Mutating a nanobody against a Rieske protein

A glutamine, with an amide that can both donate and accept hydrogen bonds, sits in a loop between two nearby acidic residues of the target, a Rieske (2Fe-2S) protein from a Flavobacteriales bacterium. The binder was a 119-residue nanobody. All structures and binding outcomes here came from computational prediction, not from measurement.

Target sequence: MGGEGIRWHRTGVTHAGDMQEGVPARVHVAGKAICLVRWKGRVHALLDRCPHQGNSFAGGWCEGEHLVCPAHRKGFNLATGHSRGGGTDRATVIPVQERPDGLYVGLARSGLKIFGMRLW

Starting nanobody: QVQLVESGGGLVQAGGSLRLSCTASGRTFSNLVMAWFRQAPGKEREFLATVYVRIGRTYYMDSVKGRFTISRDKGKNTVYLQMDSLKPEDTAVYYCTAVEIGSISKRYWGQGTQVTVSS

Co-folded model of the target and the binder:
Amino acid sequence: MGGEGIRWHRTGVTHAGDMQEGVPARVHVAGKAICLVRWKGRVHALLDRCPHQGNSFAGGWCEGEHLVCPAHRKGFNLATGHSRGGGTDRATVIPVQERPDGLYVGLARSGLKIFGMRLW
Amino acid sequence: QVQLVESGGGLVQAGGSLRLSCTASGRTFSNLVMAWFRQAPGKEREFLATVYVRIGRTYYMDSVKGRFTISRDKGKNTVYLQMDSLKPEDTAVYYCTAVEIGSISKRYWGQGTQVTVSS
């Protein structure tokens, strides 16, 4: 079904400029742990689960174009989630918007669909 | 909570050097990621450099890379910013900041220390 709804959720971060450059941080949004990080002037969001063993990205850092998981120092591209070095692990990249009232993340609706229609 | 006190600011001639200090008080120094920002009059706040206190990893913005060095002394709960080859454009209020690893809402700011670079 093309055009599945993205629902935008407030993250609780009201000023992206107050985020420390290259420092991943965990927020909880709609029952999910989300990693937010500001890197080279852009805000990125990923599910806060390193695909290698499920560890949080908190305590990690950014290098080049990658977010580095602290547990085993695995790197994942901030734009695509692809593992550095061509591995098959992939982090889940989440859309982010900087709005006047704060940062939002876009999560795919997981609600019930009937005949291709979202009920809410 | 974390309290941050900057020191070491002042007036210096272009080409000179200055070392800023930031002492953190609290029980979680090793869990902090500390950074320096600056703000010149009429300009937006600018991130400069960061250090992960536990492991010593650093990152620098290109505008200061090679001239500024961030370091930490875990025994003194202190982070330093060594500023060399200072230019008039470096004139600003310099702020020490800290976040606890894993927290967005717990950013701590110092009061700032003025650095003035005369030509």

Numbering is sequential along each chain and follows no antibody scheme. Every mutation was made in the binder. The first running best was the starting nanobody, which could not be placed confidently on the target.

The verdict on V33D+Y59T+V99I+I101V, spread over all three CDR loops, was reduced predicted binding. It added a charge and removed an aromatic ring, but with neither design reliably placed, contacts could not explain the loss.

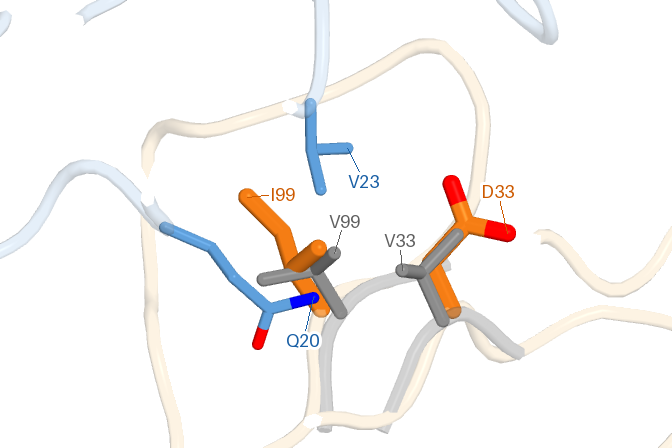
V33D and V99I beside target Gln20 and Val23, with old side chains gray, new ones orange and target residues blue. Only one of the repeated predictions is pictured each time, with dashes for its possible hydrogen bonds; the text goes by what most predictions agree on, which may be fewer bonds.

The A35L candidate enlarged a CDR1 side chain of the running best. It was predicted to bind neither more strongly nor more weakly. Its position remained uncertain, and Ala35 was kept.

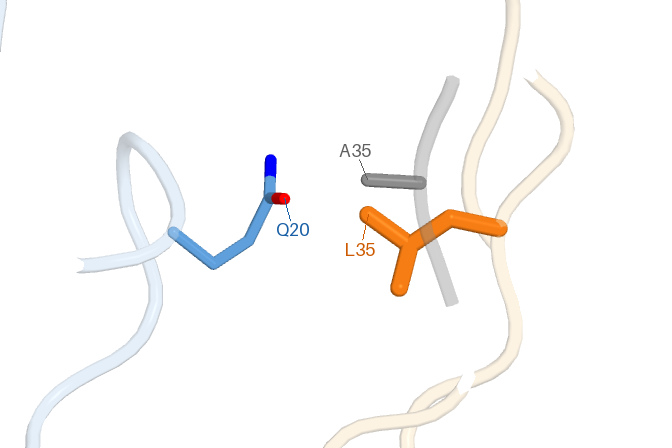
A35L beside target Gln20.

It seemed that Y52I+I101L+G102N+S103H would bind less strongly than the running best, according to the prediction. It removed a CDR2 aromatic ring and rewrote part of CDR3, with no dependable interface to show which mattered.

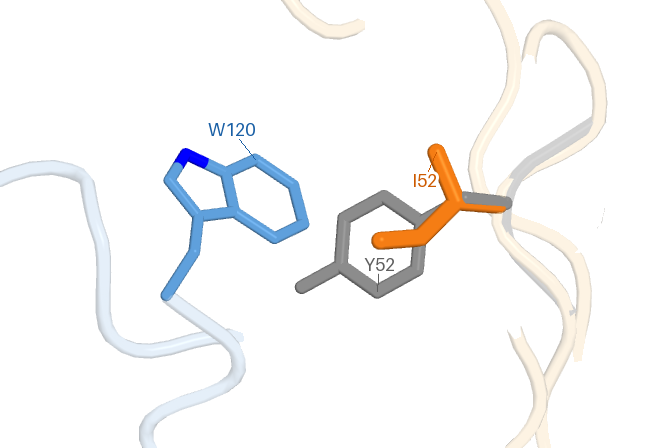
Y52I beside target Trp120, with the old binder laid onto the new pose.

The verdict on Y52V alone was reduced predicted binding. A small branched side chain replaced the tyrosine, and the binder still had no settled position.

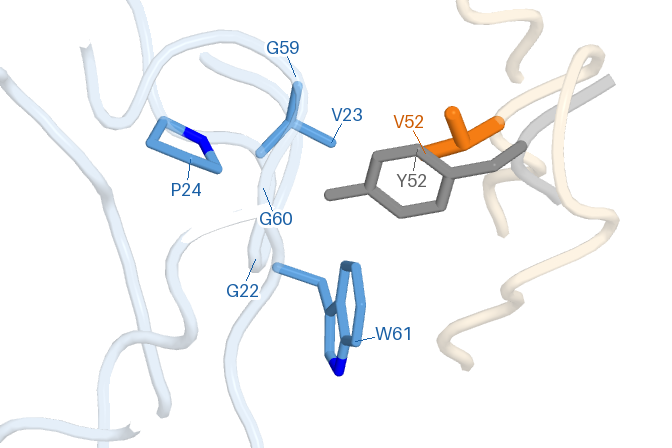
Y52V with target Gly22 to Pro24 and Gly59 to Trp61.

The Y52F candidate was built from the running best and was computed to be the weaker binder. Phenylalanine lacks only tyrosine's hydroxyl, which suggested that this group was useful, although no reliable contacts showed how.

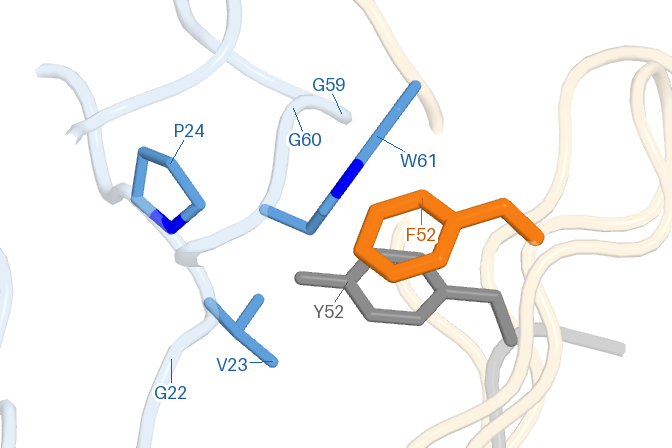
Y52F with target Gly22 to Pro24 and Gly59 to Trp61.

T50S, in CDR2, was predicted to bind far more strongly, and it became the running best. The nanobody now had a credible pose, with its Ser50 just grazing target Gln20. So light a contact did not explain the gain. Perhaps threonine's methyl group, branching close to the backbone, had obstructed this arrangement.

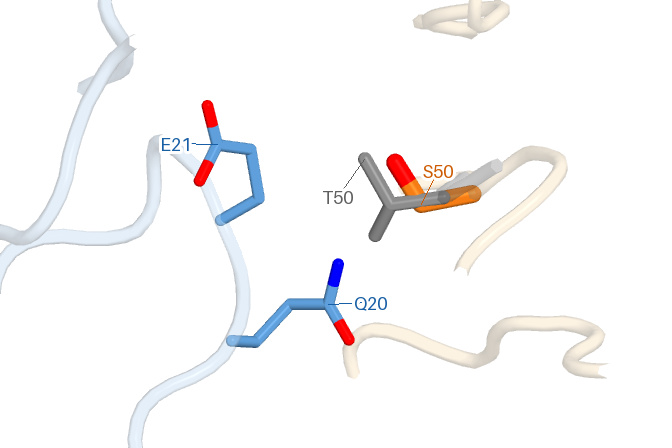
T50S beside target Gln20 and Glu21.

The verdict on S50R was greatly reduced predicted binding. Arginine lay against target Val23, and new contacts appeared, including a salt bridge from binder Arg45 to target Asp18. However, binder Arg107 lost its hydrogen bonds to target Gln20 and the backbone of Gly17 and Met19. The long, charged side chain may have disturbed the surrounding fit.

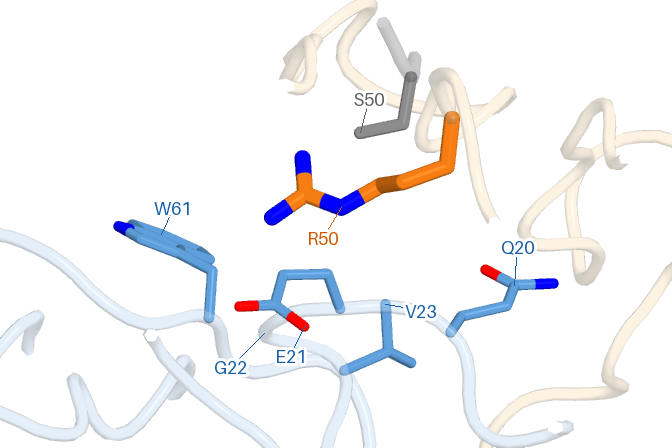
S50R with target Gln20 to Val23 and Trp61.

The Y52R candidate, built from the running best, was modelled as much the weaker binder. Tyr52 had hydrogen-bonded to the backbone of target Gly22 and Gly60 while resting against Val23, Gly60 and Trp61. With arginine, the pose became uncertain. These target loops probably suited a neutral hydrogen-bonding group better than a charged one.

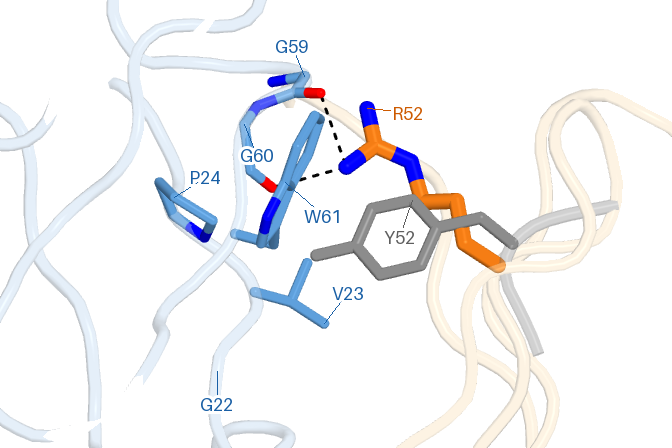
Y52R with target Gly22 to Pro24 and Gly59 to Trp61.

It seemed from the prediction that I104D+R107K, in CDR3, would bind far less strongly. Ile104 had touched target Val13 and Val27, and Arg107 had supplied the hydrogen bonds around target Gln20. No reliable pose remained. Putting a carboxylate against two valines was a plausible cause, but its effect could not be separated from the lysine's.

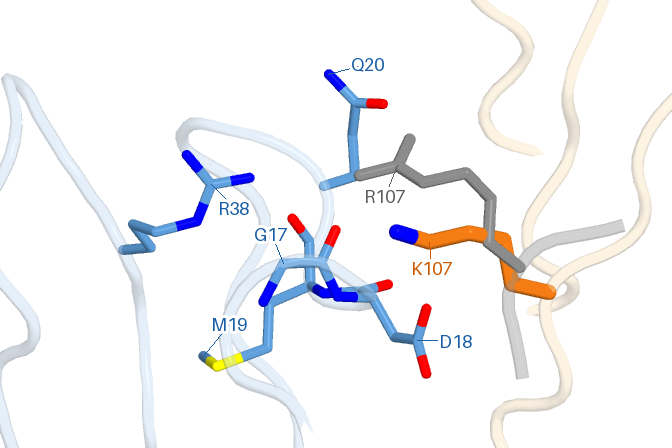
R107K with target Gly17 to Gln20 and Arg38, the candidate laid onto the earlier design's pose.

The verdict on Y59S, in CDR2, was a large fall in predicted binding. Tyr59 had leaned on target Trp39, whereas the serine candidate could not be placed with confidence. Serine was probably too small to cover the tryptophan's broad ring.

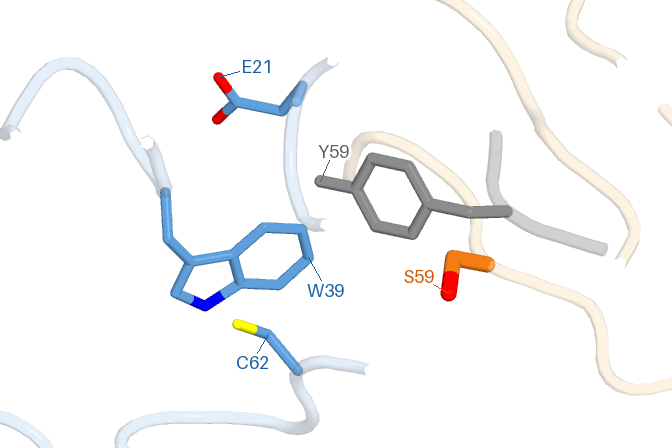
Y59S with target Glu21, Trp39 and Cys62.

The T97I candidate altered the base of CDR3 and was computed to be a far weaker binder. Thr97 had only brushed target Gln20, yet isoleucine left the whole pose in doubt. The mutation exchanged a hydroxyl for hydrocarbon bulk, but that faint contact did not account for so large a loss.

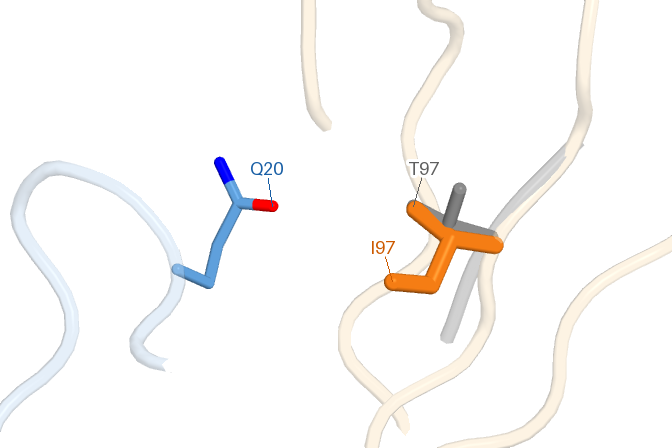
T97I beside target Gln20, the candidate laid onto the earlier design's pose.

V33P+R57N was expected to bind far less strongly than the running best. Val33 in CDR1 had contacted target Val23, while Arg57 in CDR2 had lain against target Trp61 and formed a salt bridge with Glu63. The candidate had no trustworthy pose. Proline restricts the backbone and asparagine cannot form a salt bridge, so either could have been responsible.

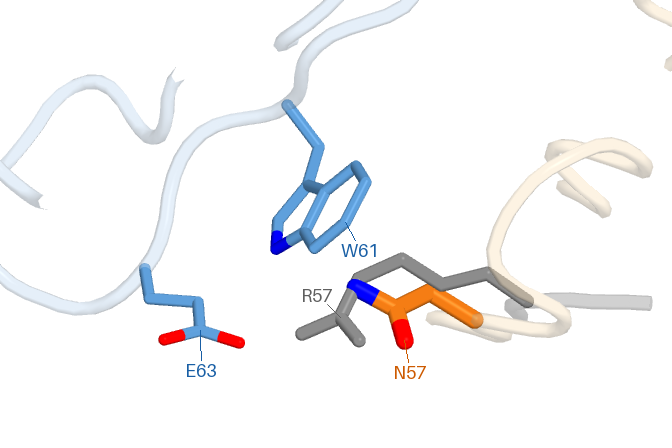
R57N with target Trp61 and Glu63, the candidate laid onto the earlier design's pose.

The verdict on Y59H was sharply reduced predicted binding. As with serine, replacing the tyrosine beside target Trp39 left the binder without a clear position. A smaller, more polar ring was apparently no substitute.

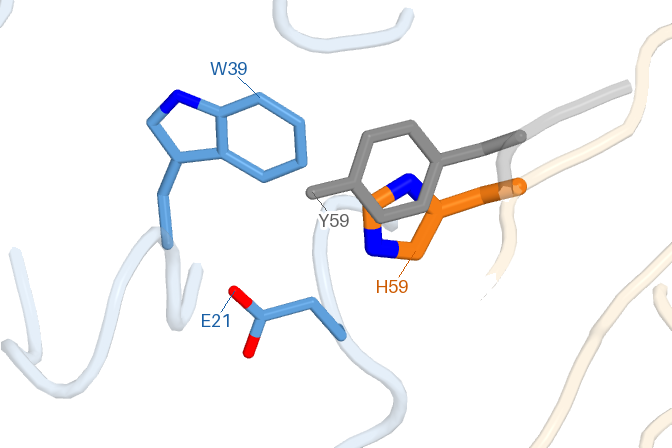
Y59H beside target Glu21 and Trp39.

The V33A+S103D candidate was predicted to be the stronger binder, and both mutations joined Ser50 in the running best. The pose shifted. Where Val33 had touched target Val23, Ala33 used its backbone to hydrogen-bond to target Gln20. In CDR3, Ser103 had skimmed target Ala25 and Arg26, and Asp103 skimmed only Arg26.

Binder Ala35 and Phe37 also settled against target Gln20, with Phe37 reaching Asp18 too. In exchange, binder Tyr52 and Ile55 left target Trp61, and binder Arg57 lost its packing with target Glu63. The smaller alanine may have let the Gln20 loop approach, and aspartate may have complemented Arg26's charge, but neither mutation was tested alone.

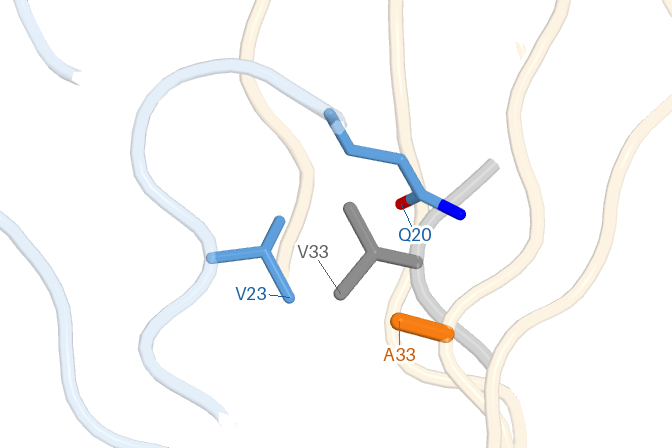
V33A beside target Gln20 and Val23.

It seemed from the prediction that E100I, in CDR3, would bind far less strongly. Glu100 had made no lasting contact with the target, yet with isoleucine the pose became unreliable. Contacts offered no explanation, though an effect on the loop's shape was possible.

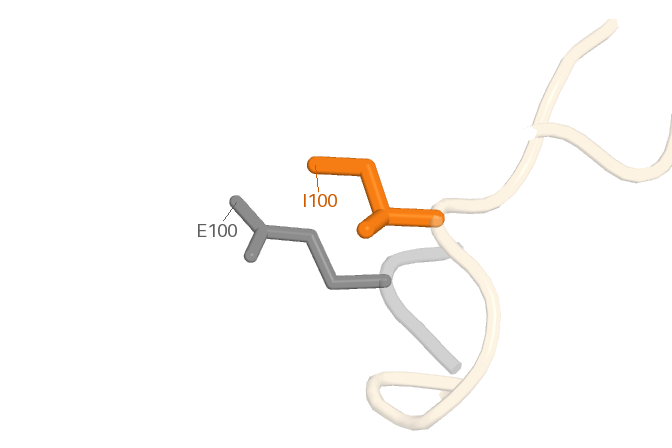
E100I, with no target residue close enough to be drawn.

The verdict on N31D+A33V+M34F+R57H was greatly reduced predicted binding. Locally, little changed. Position 31 still lacked a steady contact, position 34 still grazed target Gln20, and position 57 still met target Trp61. Val33 kept the backbone bond to target Gln20 and added contact with Val23.

Elsewhere, binder Ile55 and Arg107 gained contacts with target Trp61 and Asp18, respectively, while binder Thr97 lost its packing against target Gln20. Binder Ile101 and Ile104 both lost backbone-to-backbone hydrogen bonds with target Arg26. Breaking this pairing between CDR3 and a target strand was a likely cost, though it could not be traced to one mutation.

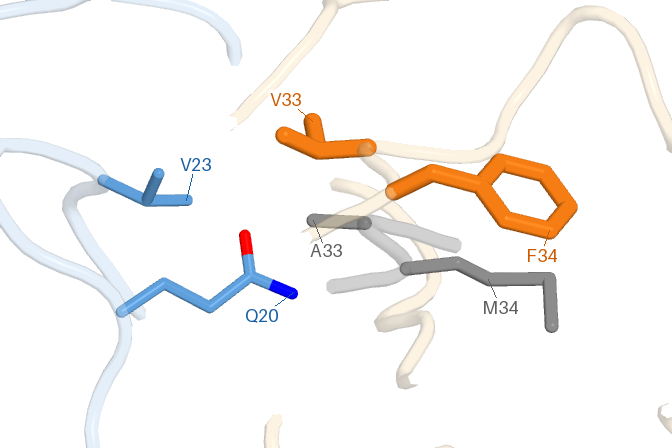
A33V and M34F beside target Gln20 and Val23.

The S50Q+Y52Q+I55T+R107L candidate was computed to be the stronger binder and became the running best. Ser50 had only brushed target Gln20, Glu21 and Val23, whereas Gln50 hydrogen-bonded to the backbone of target Glu21 and Gly22 and rested against Val23. Gln52 gave up tyrosine's contacts with target Val23 and Gly59 but kept the bond to the Gly60 backbone. Position 55 had no steady contact before or after. Leu107 traded arginine's bond to the target Gly12 backbone for contact with Asp18.

Binder Ser105 also met target Gly12, while binder Met61, Thr97 and Ile104 lost packing against target Glu21, Gln20 and Val13, respectively. Glutamine at position 50 plausibly offered reach without arginine's charge, but the gain belonged to the four mutations together.

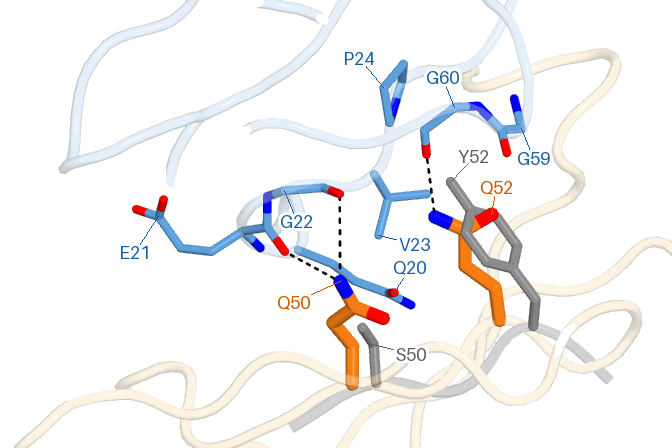
Y52Q and S50Q with target Gln20 to Pro24, Gly59 and Gly60.

That candidate was the overall best. It differed from the start by V33A+T50Q+Y52Q+I55T+S103D+R107L, had a confidently modelled interface, and was predicted to bind far better.

Final nanobody: QVQLVESGGGLVQAGGSLRLSCTASGRTFSNLAMAWFRQAPGKEREFLAQVQVRTGRTYYMDSVKGRFTISRDKGKNTVYLQMDSLKPEDTAVYYCTAVEIGDISKLYWGQGTQVTVSS

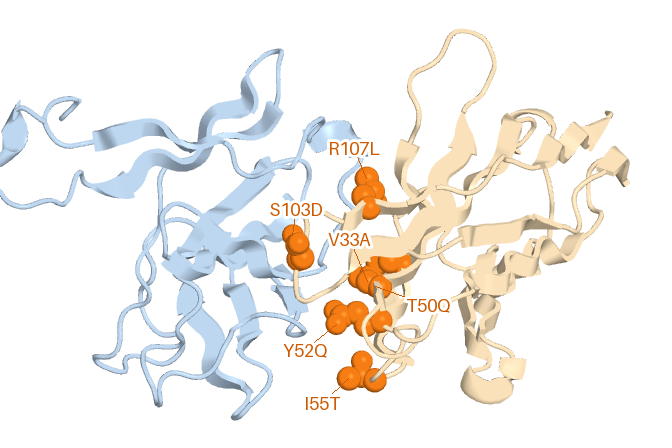
The whole final complex, with the target pale blue, the binder pale orange and side chains that differ from the start as orange spheres.

The predictions favored a binder that surrounded target Asp18 and Gln20 with small and hydrophobic side chains. Binder Ala33 offered its backbone to Gln20, while Ala35, Leu107 and the framework aromatics Phe37, Phe47 and Trp109 covered this patch. In CDR3, Ile101, Asp103 and Ile104 paired backbones with target Arg26, and the hydrophobic Ile104 sat against target Ala25, Val27 and Leu36. In CDR2, the predictions favored neutral hydrogen-bonding groups facing the target's loops: serine or glutamine at position 50, and tyrosine or glutamine at 52. They also favored keeping binder Tyr59 against target Trp39, and every running best retained Arg57, which ended beside target Trp61.

The predictions argued against arginine at binder position 50 or 52, valine or phenylalanine at 52, serine or histidine at 59, and isoleucine at 97 or 100, even though those two positions had made little or no contact. Aspartate at 104 and proline or aspartate at 33 also looked unfavorable, with less certainty, because each was tried only alongside other mutations.